# Shaping a minibinder for EACC1

The target is effector-associated constant component EACC1 from Streptomyces: MRVDVRVTAEADELRSLHNWLRADTDIRRSSSLTLQEQPPEPGQMGSLVDVIQLVTDNGWSAASFVVALAAWKRTRPQDPRIEIRRGDTVIVLTQCSDDEIDRVVRALETPAADAAPEA

The starting design is an 81-residue helical minibinder: SMSDEEFREVIREYREAMRARDASRVIALLARLLRAGFPPGEARSLTRLVEEHARDFKVAASMARTLVRLHYTLRERRAAQ

Folding the sequences together gives this model.
Amino acid sequence: MRVDVRVTAEADELRSLHNWLRADTDIRRSSSLTLQEQPPEPGQMGSLVDVIQLVTDNGWSAASFVVALAAWKRTRPQDPRIEIRRGDTVIVLTQCSDDEIDRVVRALETPAADAAPEA
Amino acid sequence: SMSDEEFREVIREYREAMRARDASRVIALLARLLRAGFPPGEARSLTRLVEEHARDFKVAASMARTLVRLHYTLRERRAAQ
């Protein structure tokens, strides 16, 4: 499964998140992380559109991933908004309340084009 | 940080949620610990408890490690201010 992560903040914030996720042993064991940069479009000011690409295996946990994002967000004074994209589904993590984290985890656990059955 | 008695109650509820495999309740209890903090020695006790159940609920072990890492990161940043 492939998940793309963006933050609505400065490029330094996405690099900070990438480093945070790379330091998480459980995420690294269950997924591959790549920081992806794009050149600016004509007429676009400033920073490139950056995304963290996460490719998961069968050991991956949505709950562990969302908690890692929420924990990182709590370390940032800017309180950046996190955008998670899986296929056509876009999920936003803003307040990191218990209810929001649970909803995001459920959305990521819902099968999409991934046909792997679960018990 | 929370009191010792409050922490013990959170750990009791955590064990019940783990036995029930109630992931939402485990997440909620871990989020409470993230906000309130816990004594440094209790971070190791929490990690050990979660690792004892890791075969049956490996996601809880991962979340507990994340909480411990966040706890010390925030303490280091407060000390640097």
């Amino acid at each position: 499964m492939r998940v793309d992560v963006r933050v609505t903040a400065e490029a330094d914030e996405l690099r900070s998140l990438h480093n945070w996720l790379r330091a998480d042993t459980d995420i690294r064991r269950s997924s591959s992380l790549t920081l992806q940069e794009q050149p600016p479009e004509p007429g676009q000011m400033g920073s490139l559109v950056d995304v963290i690409q996460l490719v998961t295996d069968n050991g991956w946990s949505a709950a562990s991933f969302v908690v890692a994002l929420a924990a990182w967000k709590r370390t940032r004074p800017q309180d950046p908004r996190i955008e998670i994209r899986r296929g056509d589904t876009v999920i936003v993590l803003t307040q990191c309340s218990d209810d929001e984290i649970d909803r995001v985890v459920r959305a990521l656990e819902t099968p999409a084009a991934d046909a792997a059955p679960e018990a | 940080s929370m009191s010792d008695e409050e922490f013990r109650e959170v750990i009791r509820e955590y064990r019940e949620a783990m036995r029930a495999r109630d992931a939402s309740r485990v997440i909620a209890l871990l989020a409470r610990l993230l906000r309130a903090g816990f004594p440094p020695g209790e971070a190791r006790s929490l990690t050990r408890l979660v690792e004892e159940h890791a075969r049956d609920f490996k996601v809880a072990a991962s979340m507990a490690r994340t909480l411990v890492r966040l706890h010390y990161t925030l303490r280091e940043r407060r000390a640097a201010q």

The binder's fourth helix, with help from its second, lies across a nonpolar patch formed by the target's Trp20, Ala63, Val67 and Ala71. Acidic target residues Asp24 and Asp26 border the patch, as do its basic Arg74 and Arg76.

All structures and outcomes here are computed, not measured. Each candidate makes substitutions in the incumbent, the best binder so far, and is compared with it.

## Helices 2 and 4 at the nonpolar patch

Does Leu34→Glu compromise binding? Yes, predicted binding suffers. The leucine rests against target Ala71 and Arg74, whereas the glutamate candidate cannot be placed reliably. Even near an arginine, a charge seems a poor replacement for nonpolar contact.

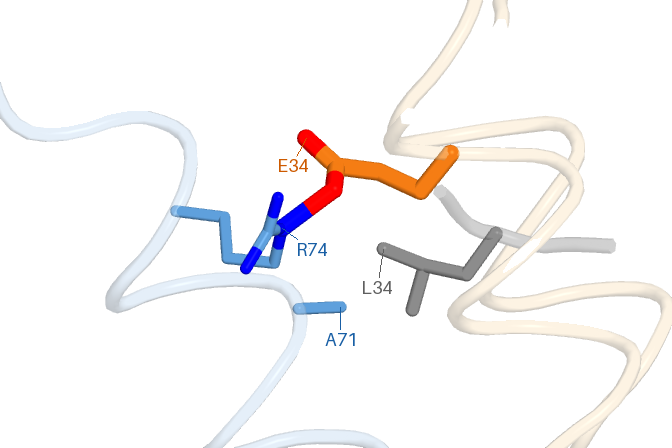
Leu34→Glu beside target Ala71 and Arg74, with the old side chain gray, the new one orange and target residues blue. Each close-up shows one of several predicted models, with close polar atoms joined by dashes; the text follows the consensus of the predictions, so the two can differ.

Does Arg65→Ser + Leu74→Ile hold the target as well as before? No, it is predicted to hold less well, and its position is uncertain. Binder Arg65 forms a salt bridge with target Asp26, while binder Leu74 only grazes target Arg74 and Thr75. Losing the bridge is a plausible cause, though neither substitution is isolated.

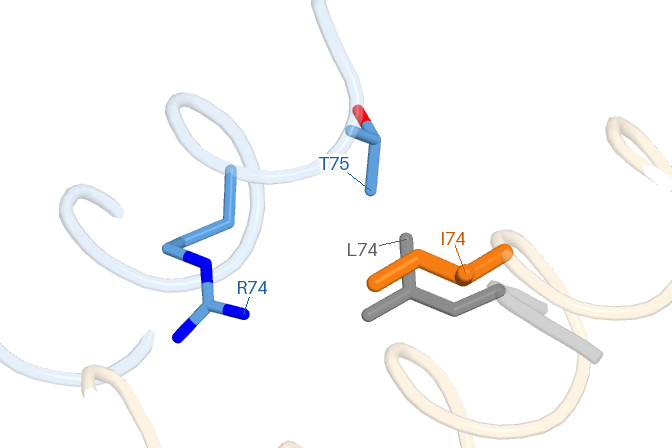
Leu74→Ile near target Arg74 and Thr75.

Does Leu70→Tyr improve on the incumbent? No, modelled binding declines. Leucine fits against target Ala71 and Arg74, and tyrosine yields no dependable arrangement, perhaps because its ring needs more room.

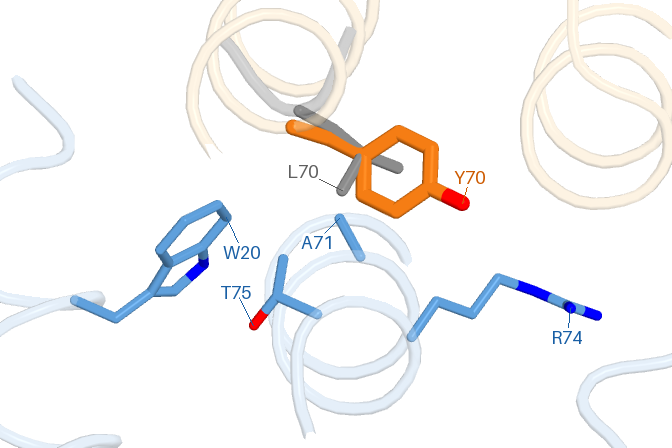
Leu70→Tyr among target Trp20, Ala71, Arg74 and Thr75.

How does Ser62→Tyr + Thr66→Leu bind by comparison? More weakly, in the prediction. The serine hydrogen-bonds to target Asp26 and Ser64, and the threonine bonds to target Asp24 while touching Val67 and Ala68. The replacements may fit this polar edge poorly, but their contacts are unresolved.

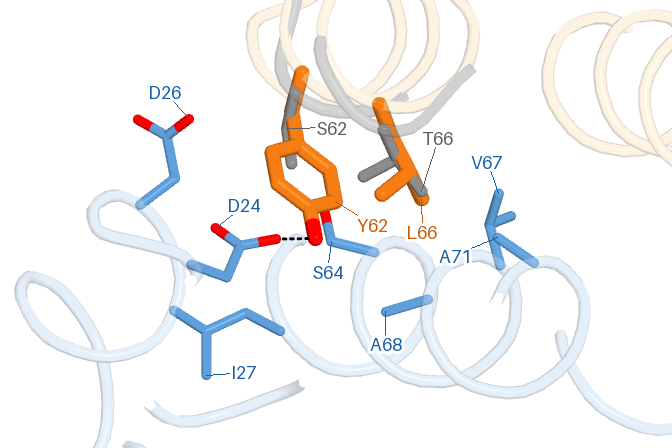
Ser62→Tyr + Thr66→Leu facing target Asp24, Asp26, Ser64 and Val67.

What is the expected effect of Arg69→Asp? Binding is likely impaired. Arginine lies along target Trp20 and Ala23 and hydrogen-bonds to that tryptophan's backbone. Aspartate gives no reliable placement, possibly because it is too short and brings negative charge near target Asp24.

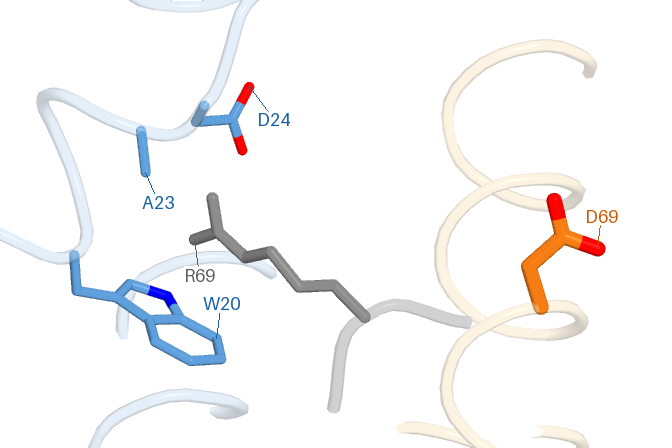
Arg69→Asp overlaid on the incumbent's pose, near target Trp20, Ala23 and Asp24.

Does Arg69→Leu + Arg77→Tyr strengthen binding? No, predicted binding weakens. These arginines hydrogen-bond to the target backbone at Trp20 and Thr75 respectively. Replacing them may cost useful contacts, though the new complex is too uncertain to tell.

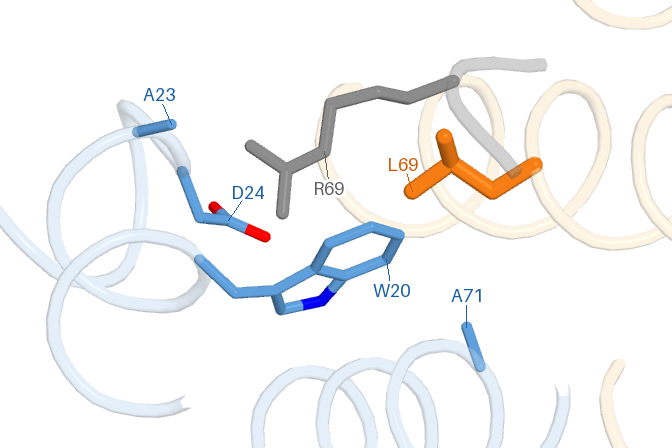
Arg69→Leu beside target Trp20, Ala23 and Asp24.

Does Ser62→Pro compromise binding? No, computed binding stays about the same. Proline keeps contact with target Asp26 but gives up serine's hydrogen bonds, suggesting that they are dispensable. The starting design remains the incumbent.

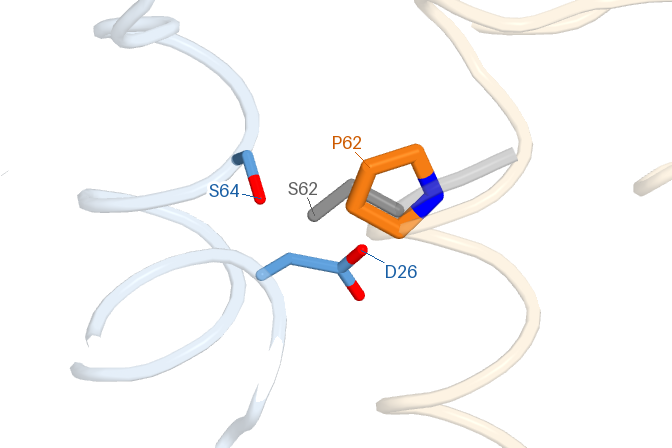
Ser62→Pro beside target Asp26 and Ser64.

Does Leu34→Glu + Arg69→Leu hold on as well as the incumbent? No, its predicted grip is weaker, with no clear docking position. The original residues meet target Ala71 and Arg74, and target Trp20 and Ala23, respectively, so either change could contribute.

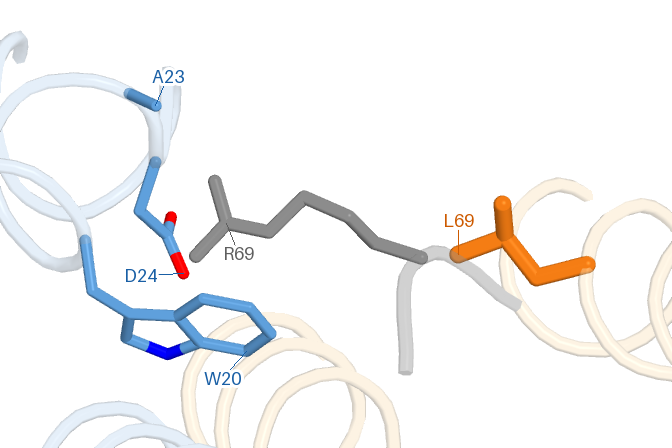
Arg69→Leu overlaid on the incumbent's pose, near target Trp20, Ala23 and Asp24.

Does Val59→Ile + Arg77→His improve binding? No, it declines in the model. The valine only brushes target Ser61, Ala63 and Ser64, while the arginine reaches the backbone of target Thr75. Histidine may fall short, but no trustworthy structure confirms this.

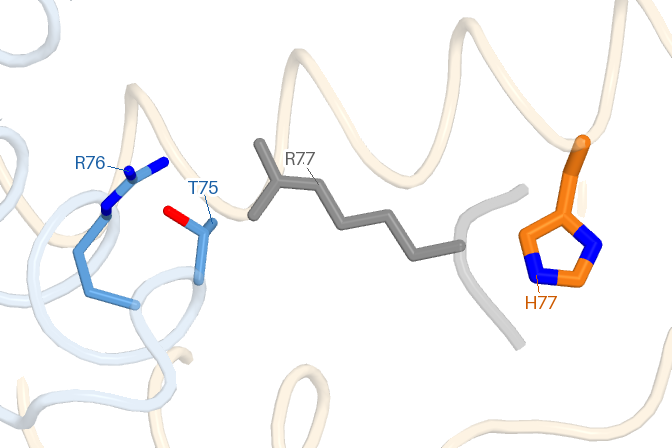
Arg77→His overlaid on the incumbent's pose, near target Thr75 and Arg76.

How does Met63→Asn + Arg77→Glu compare? It is predicted to bind more weakly, in an uncertain orientation. Methionine covers target Ala63 and Val67, a surface that probably suits polar asparagine less. Glutamate also cannot donate arginine's hydrogen bond to target Thr75.

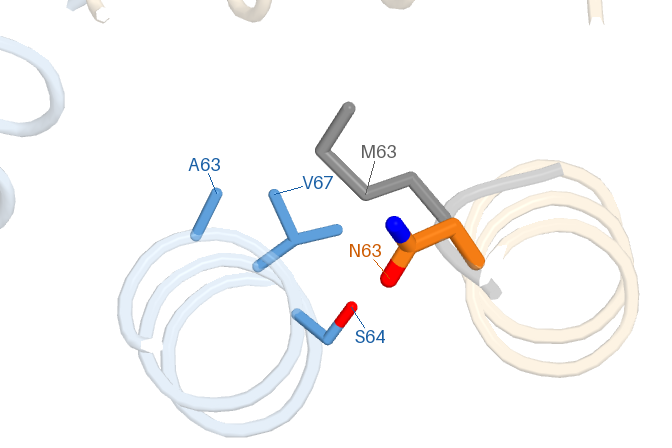
Met63→Asn facing target Ala63, Ser64 and Val67.

What should we expect from Met63→Gln + Leu70→Ala? Poorer predicted binding. The original side chains cover the target helix at Ala63, Val67, Ala71 and Arg74. Making one polar and shrinking the other plausibly erodes that contact, and no convincing fit emerges.

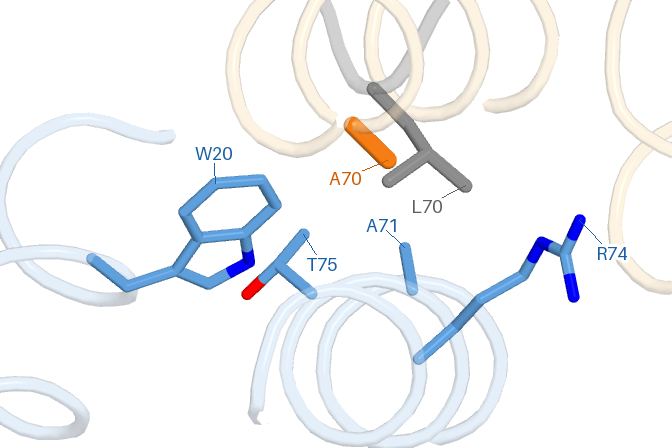
Leu70→Ala among target Trp20, Ala71, Arg74 and Thr75.

Does Arg69→Trp + Arg77→Ala strengthen binding? No, modelled binding gets weaker, and the binder's placement is doubtful. Bulky tryptophan may not fit where arginine lies along target Trp20 and Ala23, and alanine cannot supply the hydrogen bond to target Thr75. Either could be responsible.

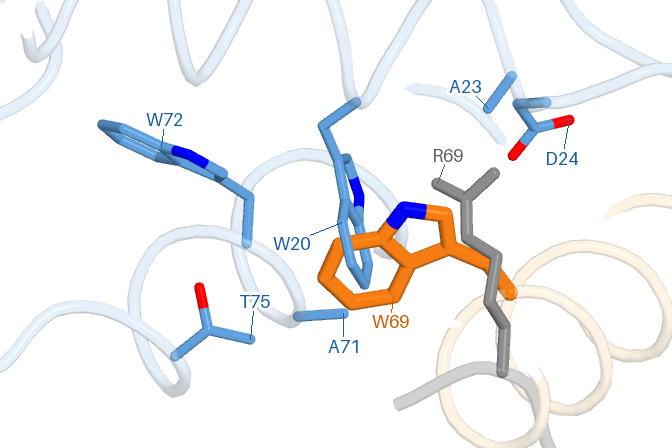
Arg69→Trp overlaid on the incumbent's pose, near target Trp20, Ala23, Asp24 and Trp72.

## In and around the contact face

Does Ala64→Phe compromise binding? It doesn't; predicted binding is far stronger, and this candidate becomes the incumbent. Neither side chain touches the target consistently. Elsewhere, binder Ala31 gains contact with target Ile101, and binder Thr66 loses contact with target Ala68. These changes hardly explain the gain, though the ring might alter how the binder's own helices sit together.

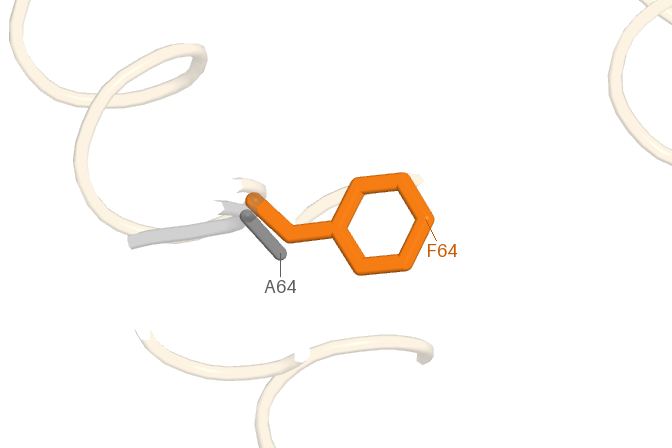
Ala64→Phe, with no target residue near enough to be drawn.

Does Ser24→Gly hold the target as well as before? No, it is predicted to hold far less well. The serine, in helix 2, only skims target Asp102, and glycine makes no lasting contact. So small a loss does not explain the drop, although glycine's flexibility may loosen the helix.

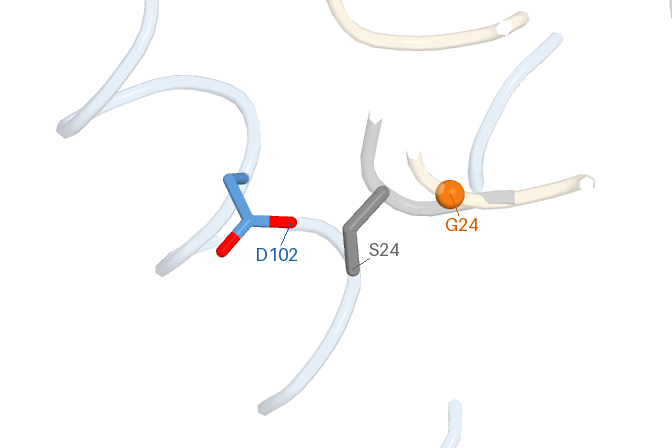
Ser24→Gly near target Asp102.

Does Thr66→Val improve on the incumbent? No, computed binding declines sharply. Threonine touches target Val67, and valine keeps that contact while adding target Ala68, so packing offers no explanation. The missing hydroxyl may matter, since it bonds to target Asp24 in the starting design.

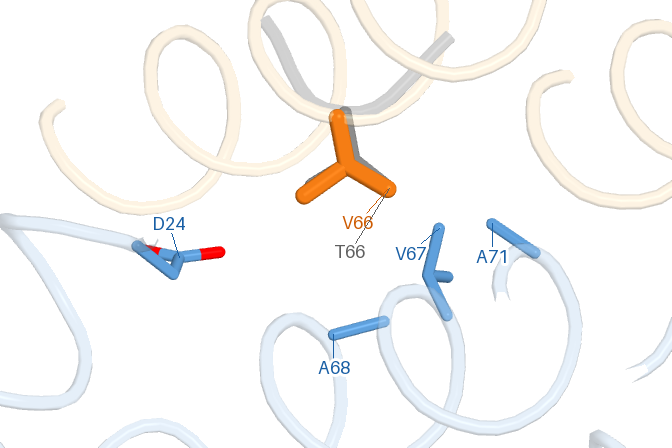
Thr66→Val among target Asp24, Val67, Ala68 and Ala71.

How does Ser24→Gly + Arg69→Met bind by comparison? Far more tightly, in the prediction, and both substitutions pass into the new incumbent. Glycine again loses the faint contact with target Asp102. Methionine stays against target Trp20 and Ala23 without arginine's backbone hydrogen bond. Since the glycine alone does much harm, the gain points to methionine, at least in this pairing; its flexible, unbranched, nonpolar chain may suit the tryptophan's surface.

The binder also shifts. Its Gly37 gains a backbone hydrogen bond to target Arg74, and its Phe38 settles against target Ala70 and Ala71. Meanwhile, binder Ile27 leaves target Ala63, and binder Ala31 leaves target Asp98 and Ile101.

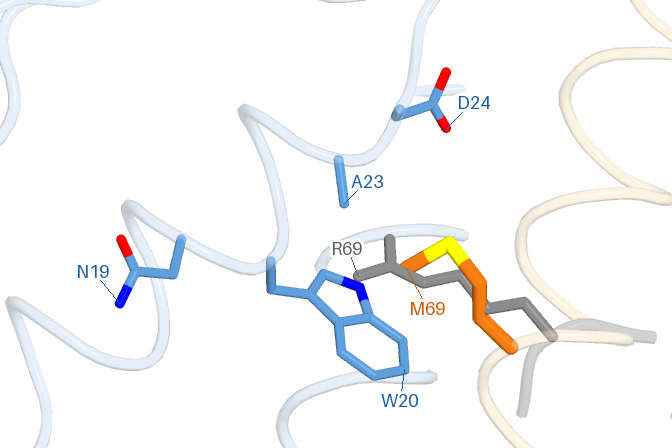
Arg69→Met beside target Asn19, Trp20, Ala23 and Asp24.

What is the expected effect of Arg8→Glu + Ser62→His? Binding is likely improved, and both are carried forward. Binder position 8 has no persistent target contact before or after. Ser62 now touches only target Asp26, whereas histidine hydrogen-bonds to target Asp24 and Ser64 and also meets Asp26 and Ile27. A polar ring plausibly fills this edge better, though neither substitution is tested alone.

Elsewhere, binder Thr73 gains contact with target Trp20, and binder Glu52 approaches the similarly charged target Asp102. Binder Thr66 loses a hydrogen bond to target Asp24, while binder Glu42 and Met69 part from target Cys96 and Ala23 respectively.

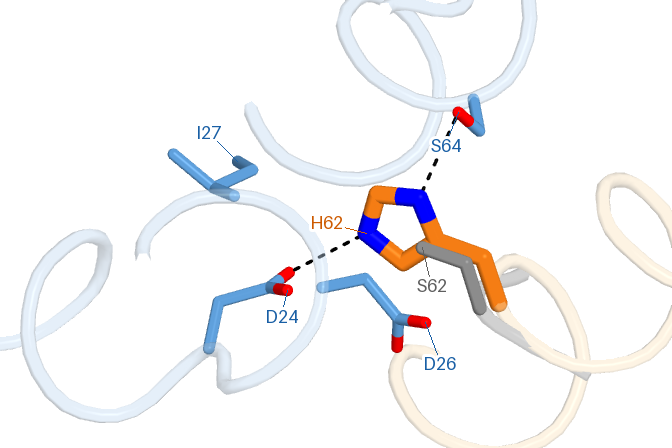
Ser62→His among target Asp24, Asp26, Ile27 and Ser64.

## Helix 3 and the ends of helix 4

Does Lys58→Arg + Arg77→Ile strengthen binding? No, predicted binding is much weaker, and the complex is poorly defined. Lys58 has no regular partner on the target, but Arg77 bonds to the backbone of target Thr75. Isoleucine's side chain cannot do so, making it the likelier cause, though the pair leaves this open.

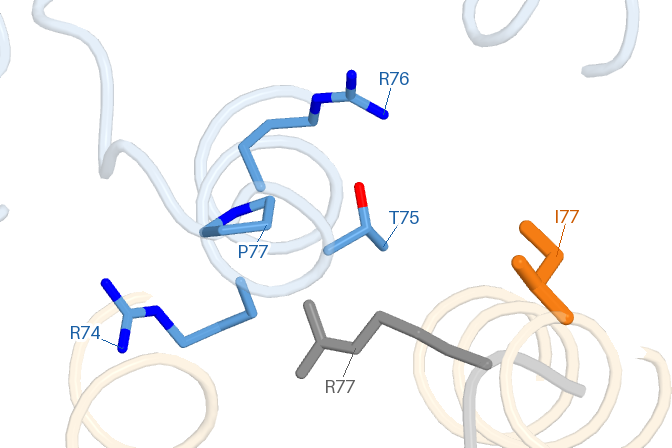
Arg77→Ile overlaid on the incumbent's pose, near target Arg74, Thr75, Arg76 and Pro77.

Does Leu46→Tyr + Leu49→Pro compromise binding? Yes, severely, according to the prediction. Leu46 touches target Ala70 and Ile101, and tyrosine keeps only Ala70. Leu49 touches target Ala63, Val66 and Ile101, and proline keeps only Ile101. Binder Phe38 also loses target Ala70 and Ala71, and binder Glu42 replaces Pro39 against target Arg74. Reduced nonpolar contact probably contributes, and proline may distort helix 3.

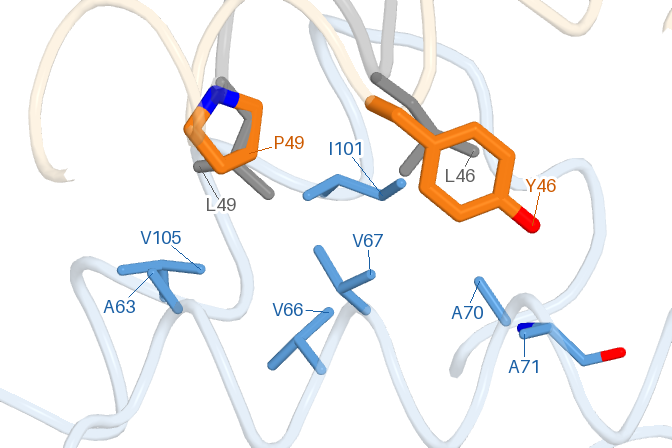
Leu46→Tyr + Leu49→Pro facing target Ala63, Val66, Ala70 and Ile101.

## The whole interface

The best design carries Arg8→Glu + Ser24→Gly + Ser62→His + Ala64→Phe + Arg69→Met. It is predicted to bind far better than the start, with a confidently modelled interface.

Its sequence is: SMSDEEFEEVIREYREAMRARDAGRVIALLARLLRAGFPPGEARSLTRLVEEHARDFKVAAHMFRTLVMLHYTLRERRAAQ

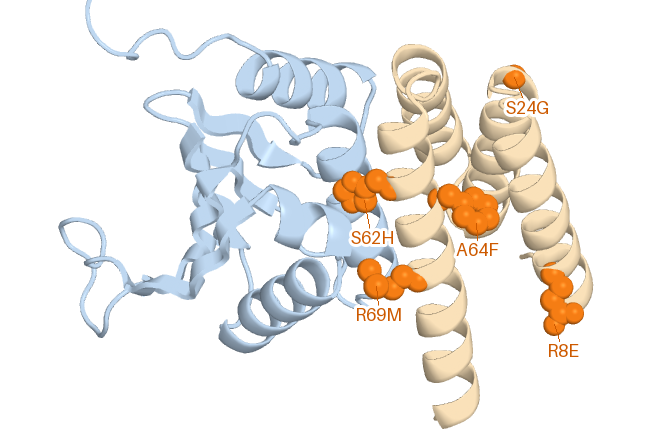
The final complex, with the target pale blue, the binder pale orange and side chains that differ from the start shown as orange spheres.

The predictions favor a nonpolar center. Binder Met63, Leu67 and Leu70 follow the target helix from Ala63 to Arg74, while binder Met69 and Thr73 meet target Trp20. Binder Phe38, Leu46 and Leu49 extend the cover to target Val66, Ala70 and Ile101. Phenylalanine is also preferred at binder position 64, apparently for an indirect reason.

Around the rim, the favored design places polar partners: His62 for target Asp24 and Ser64, Arg65 for target Asp26, Ser45 and Arg48 for target Asp98, and Arg77 for the backbone of target Thr75.

On the binder, the predictions argue against acidic residues at 34 and 69, tyrosine at 70, valine in place of Thr66, and Gly24 without Met69. With less certainty, because these changes come only in pairs, they also discourage polar residues at 63, replacing Arg77, and disturbing Leu46 and Leu49.